# Mutating a minibinder against a plant O-methyltransferase domain protein

The binder covers a patch where two helices, neighboring strands and their loops meet on an O-methyltransferase domain-containing protein from flowering plants (Mesangiospermae). A loop phenylalanine lies at its center, with other nonpolar side chains, exposed backbone and charged residues around it.

Target: MSNHTKLIMKRILQIYKGFEGLKVLVDVGGGIGVTLSIITSKYPHIKGINYDLPHALANAPSYPGVEHVGGDMFESVHKGDAIFMKWILHDRSDEHCLKLLTNCFEALPDNEKVIIVESILHMAPKNTVSTNIPFEQDLLMLAQNPGGKERTQKEYETLAIKSGFFGCMVICSVYNSWVMEFPKTAHP

Starting binder, 68 residues: QGLSPREERIFQSRYRSYQRFREKNKNSKDKAYVRMMSEFFYRALEYYLEKSGRMKLLAKVKRFLDAL

Modelled complex:
Amino acid sequence: MSNHTKLIMKRILQIYKGFEGLKVLVDVGGGIGVTLSIITSKYPHIKGINYDLPHALANAPSYPGVEHVGGDMFESVHKGDAIFMKWILHDRSDEHCLKLLTNCFEALPDNEKVIIVESILHMAPKNTVSTNIPFEQDLLMLAQNPGGKERTQKEYETLAIKSGFFGCMVICSVYNSWVMEFPKTAHP
Amino acid sequence: QGLSPREERIFQSRYRSYQRFREKNKNSKDKAYVRMMSEFFYRALEYYLEKSGRMKLLAKVKRFLDAL
């Protein structure tokens, strides 16, 4: 899992530029904080808030620029300039997703967004990765079975709208996953 | 039936944003941008307009989009 996370996040950081201008980034369900450690290594100006249940954080390592904060995402979400969720929504019911996304909405400034990394049912990768590169082929195999229930783009948009966000913007693909944004207000 | 107080606040804010968008772009030459944003606004408003029973307003928003 740690190696899988490192590979996916390094590729995201090559393609997706939406972290660059952030001052405070919250990773909801970030586990021991590997994802944020990778992000803050590339963007040392970002303060990372690794937000998860206290027991998930119990043995989390200390990372430069990362603060571990205990809480229950279904009760509230830590405030930040943006919220990141990788593979959090796909295992949860619509009811739980709406509760979580409503909490995210309340935790964000009006001009900000949630950043979502998930598979999108029936959608081929938008930024196709070359399958002639053995390393990328191995990453495609790793992402082949993301687990749990997958959702269509329309289903993600419905979750975004019902929770209060303006909509769902599909930004780019990383192997068999997609980076999406749920902005609070109309896209600039 | 109808919108909760929270949903009503979100809808009103979103509808005001839509009205501002239309006014700012009434003479725009960027047809692709106006169509794209009008489609986003339609989808973003549709849920709230339907749930609140504002079907005449929903039809008006859709007619504006269809005319682009």

Binder helix 1 meets target E106 and the stretch from S163 to F166, while helix 2 covers target E157, I161, K162, F166 and A186. Every structure and binding verdict here is computed rather than measured. Each step mutates the reference, meaning the best design so far, and is compared with it.

## Step 1: F40Y

Binder F40, in helix 2, rests against target F166. The prediction for F40Y: probably a better binder. Y40 keeps that contact and also reaches target M169, so the longer side chain may cover more of this nonpolar patch. F40Y enters the reference.

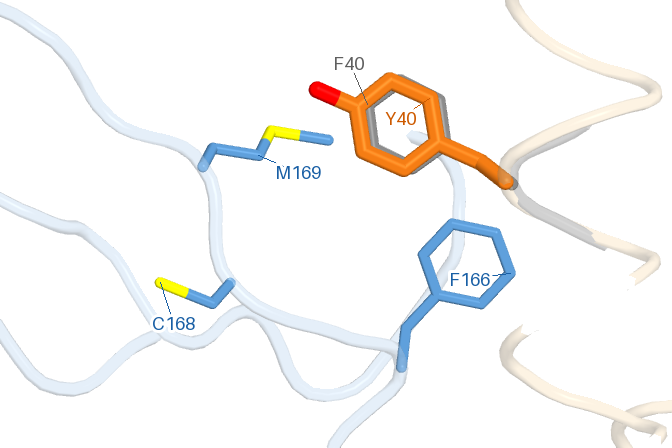
F40Y, with the old side chain gray, the new one orange, and target F166, C168 and M169 blue. Only one of the repeated predictions is pictured each time, with dashes for its possible hydrogen bonds; the text goes by what most predictions agree on, which may be fewer bonds.

## Step 2: R14E

Binder R14, in helix 1, hydrogen-bonds to the backbone of target G164 and F165 and lies against F166. If the binder undergoes R14E, its complex is predicted to form far less readily. No reliable pose emerges. Glutamate cannot donate hydrogen bonds to backbone carbonyls, which likely makes it a poor partner for this loop. R14 stays.

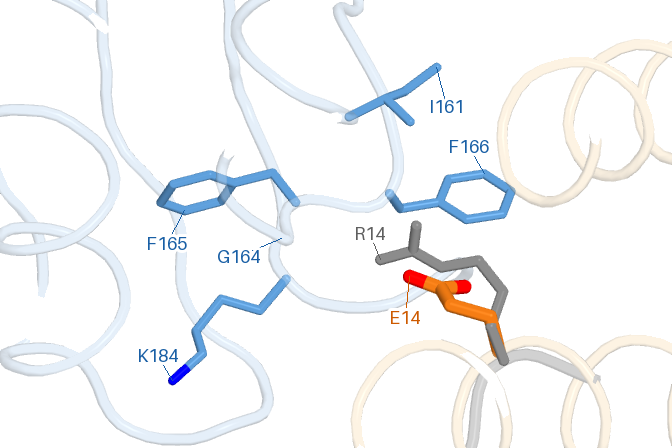
R14E laid onto the earlier pose, beside target G164, F165 and F166.

## Step 3: D30N and Y40R

Binder D30 sits in a loop without lasting target contact, while Y40 touches target F166 and M169. Predicted binding with D30N and Y40R worsens sharply. The binder's placement becomes uncertain, and this step cannot separate the effects of the two mutations. The pair is dropped.

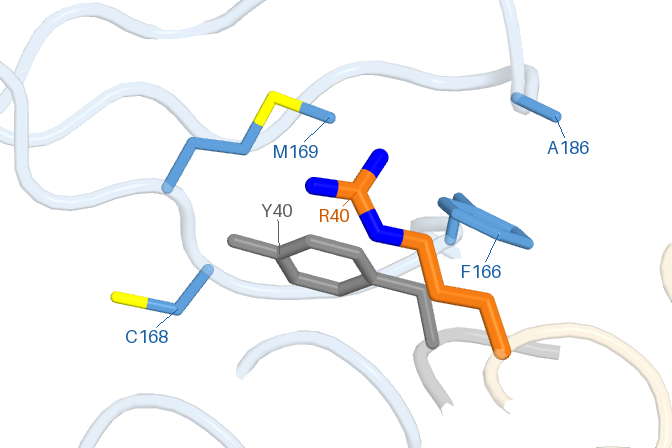
Y40R laid onto the earlier pose, near target F166, M169 and A186.

## Step 4: Y48M

Binder Y48, in helix 2, hydrogen-bonds to the backbone of target I161. Y48M leaves the design a far weaker binder in the prediction. M48 makes no persistent target contact, plausibly because it lacks the ring and hydroxyl that reach the backbone. Y48 stays.

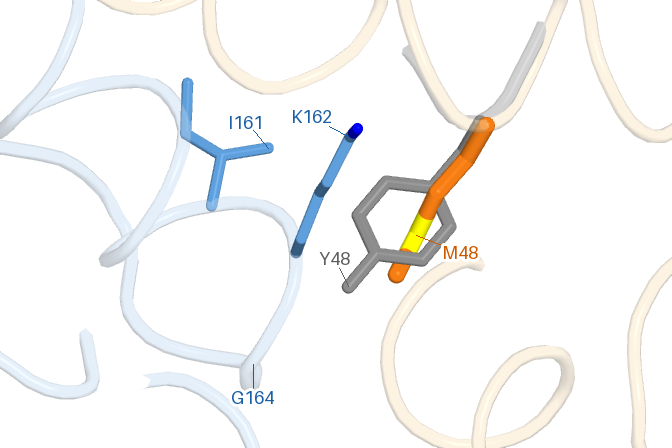
Y48M with target I161, K162 and G164.

## Step 5: Y47W

Binder Y47, in helix 2, lies across target I161 and K162. With Y47W, the binder is expected to grip the target far worse. No dependable bound arrangement appears; the larger indole may not fit where tyrosine meets the target helix. Y47 stays.

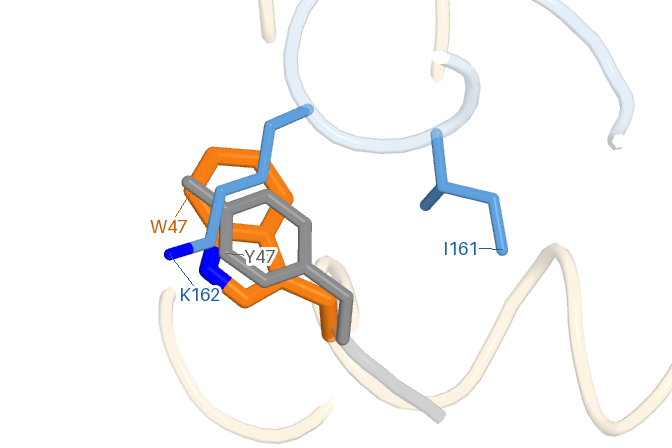
Y47W beside target I161 and K162.

## Step 6: A44H

Binder A44, in helix 2, sits against target F166. The prediction for A44H: probably a much worse binder. The pose is unresolved. A likely reason is that this close approach has room for a methyl group but not a polar ring. A44 stays.

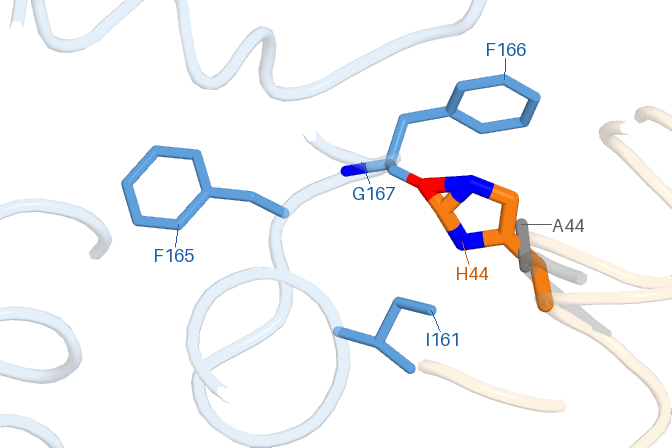
A44H with target I161, F165, F166 and G167.

## Step 7: R43K

Binder R43, in helix 2, both lies along target E157 and forms a salt bridge with it. If the binder undergoes R43K, the complex is expected to form less readily. K43 keeps the salt bridge but loses the packing, which suggests that arginine's broad guanidinium group supplies useful surface as well as charge. R43 stays.

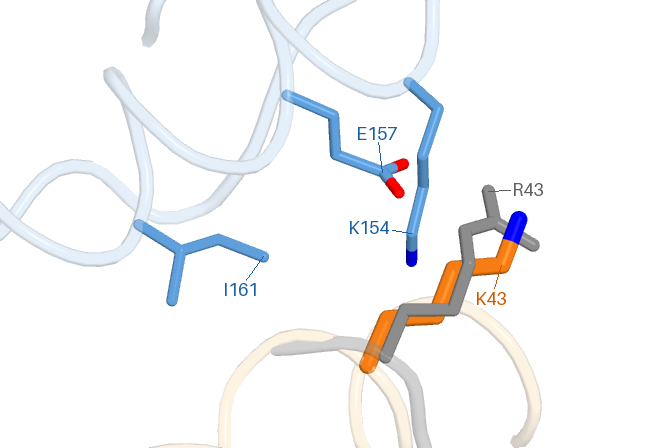
R43K with target K154, E157 and I161.

## Step 8: R43V

The same binder arginine, paired with target E157, now becomes valine. Modelled binding with R43V worsens greatly. V43 still touches E157 but cannot form a salt bridge, so packing alone appears insufficient. The reference is unchanged.

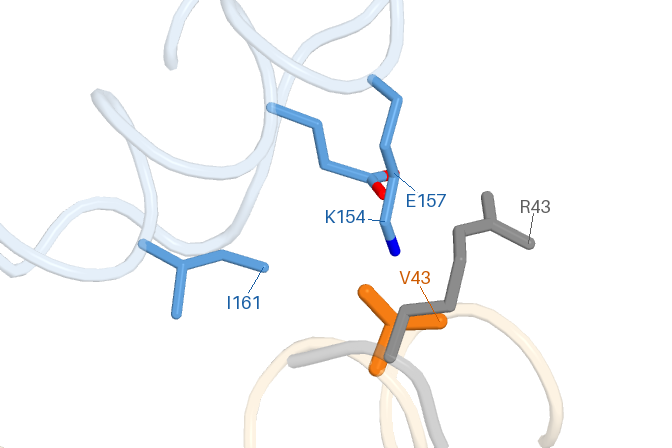
R43V with target K154, E157 and I161.

## Step 9: R43Y

Tyrosine next replaces binder R43 opposite target E157. R43Y leaves the design a much weaker predicted binder. The variant has no trustworthy pose. Taken together, the substitutions here suggest that E157 is best met by positive charge and close packing from the same side chain. R43 is retained.

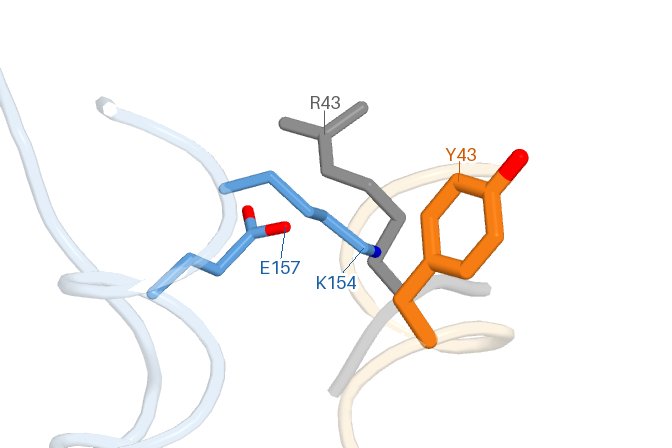
R43Y beside target K154 and E157.

## Step 10: Y33Q and M37G

In the reference, helix 2 residue Y33 hydrogen-bonds to target H187, and binder M37 touches target A186. With Y33Q and M37G, the binder is predicted to grip far worse. Its position on the target is unclear. Both mutations remove bulk near the target's tail, and glycine may also loosen the helix, but neither can be singled out. Both are dropped.

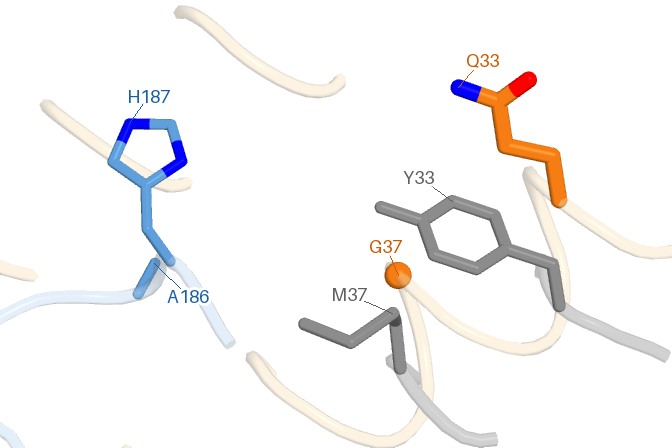
Y33Q and M37G with target A186 and H187.

## Step 11: I10R

Binder I10, in helix 1, nestles against target F105 and G164 in the reference. The prediction for I10R: probably a far worse binder. No convincing pose results, perhaps because a long, charged side chain is forced into a snug nonpolar site. I10 stays.

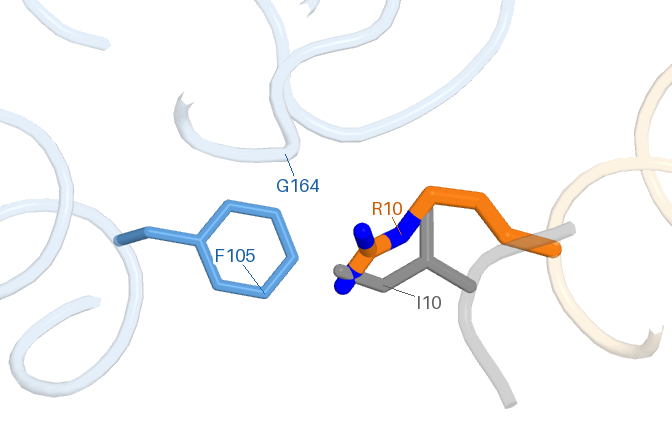
I10R beside target F105 and G164.

## Step 12: F64Y

Binder F64, in helix 3, has no regular contact with the target. If the binder undergoes F64Y, the complex is predicted to form much less readily. Y64 also stays off the target, while binder M37 gains a contact with target P188. These contacts do not explain the loss; the added hydroxyl might disturb the binder's own packing. F64 stays.

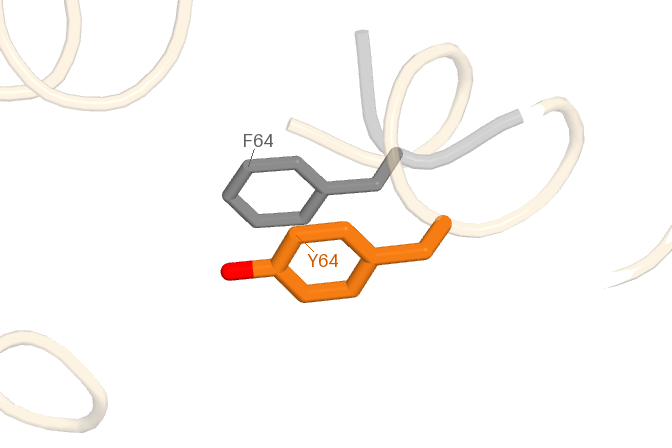
F64Y, with no target residue close enough to draw.

## Step 13: Q19L and Y40R

Binder Q19, in helix 1, makes no sustained target contact, and Y40 rests on target F166 and M169. Predicted binding with Q19L and Y40R improves. L19 remains off the interface, R40 keeps both contacts, and binder R6 gains one with target T102.

Arginine's long chain and flat end can apparently stand in for a ring here. Because Y40R also appears in the unfavorable pair of step 3, its companion mutation seems to matter. Leucine may steady helix 1, but neither mutation is tested alone. Both enter the reference.

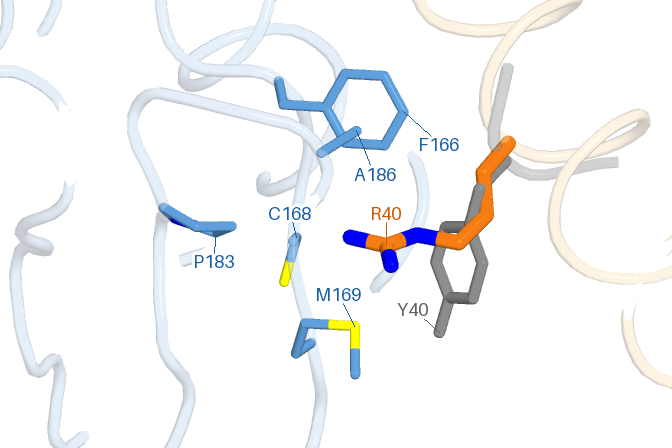
Y40R with target F166, C168, M169, P183 and A186.

## Step 14: F64Q

Binder F64, still without a target partner, becomes glutamine. F64Q leaves the design about an equally good binder by prediction. Q64 likewise makes no lasting target contact. The position thus seems not to need a nonpolar ring, and the earlier loss may be particular to tyrosine or to that earlier reference. F64 is kept.

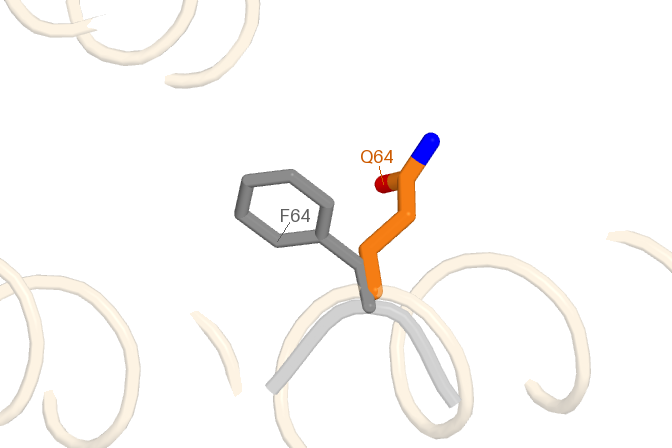
F64Q, with no target residue near enough to show.

## Step 15: R14H

Binder R14 touches target F166 and hydrogen-bonds to the backbone of G164 and F165. With R14H, the binder is predicted to grip the target better. H14 keeps the G164 bond and the F166 contact, while the F165 bond disappears, as does the contact between binder R6 and target T102. The contacts alone do not explain the gain. A compact ring that can still donate a hydrogen bond, unlike glutamate, may suit this loop with less loss of flexibility than arginine. R14H enters the reference.

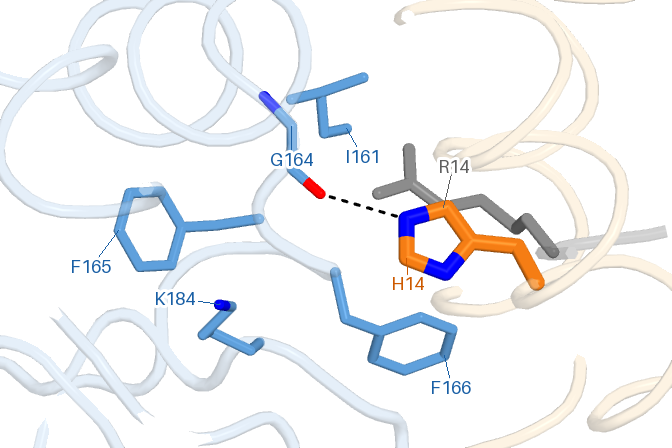
R14H beside target G164, F165 and F166.

## The resulting design

Best design overall: QGLSPREERIFQSHYRSYLRFREKNKNSKDKAYVRMMSERFYRALEYYLEKSGRMKLLAKVKRFLDAL

It carries R14H, Q19L and F40R, the last by way of tyrosine. It is predicted to bind far better than the starting design, with a confidently modelled interface.

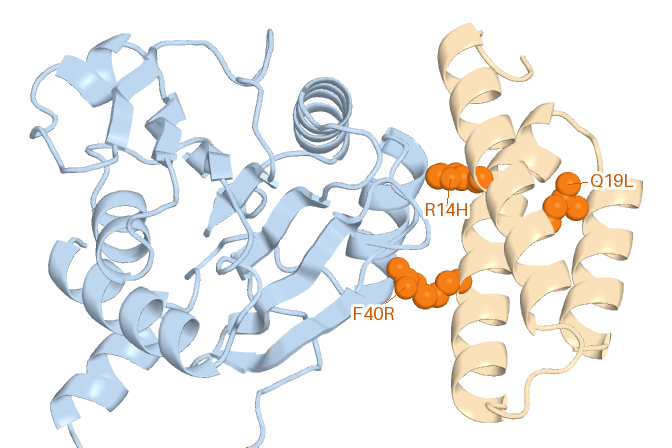
The whole final complex, with the target pale blue, the binder pale orange and the side chains that differ from the start as orange spheres.

## What this target wants

The predictions favor enclosing target F166, here with binder H14, M37, R40, F41 and A44. Position 44 appears to need a small side chain. Position 40 does well with a long one that also reaches target M169: tyrosine, or arginine when accompanied by Q19L. Position 14 favors a hydrogen-bond donor for the backbone of target G164, with histidine the best of those tried.

Around this center, the predictions favor nonpolar I10 against target F105 and G164, Y47 across target I161 and K162, and R43 for both charge and packing at target E157, despite the like charge of target K154 nearby. Binder R6 forms a salt bridge with target E106, although no alternative is tested. Y48 is preferred to methionine, even though its backbone bond is not a steady feature of the final interface.

The predictions argue against an acid at binder position 14, arginine at 10, added bulk at 44 or 47, replacing R43, and trimming Y33 and M37 together. They also disfavor F64Y, a reminder that a residue outside the interface is not automatically safe to change.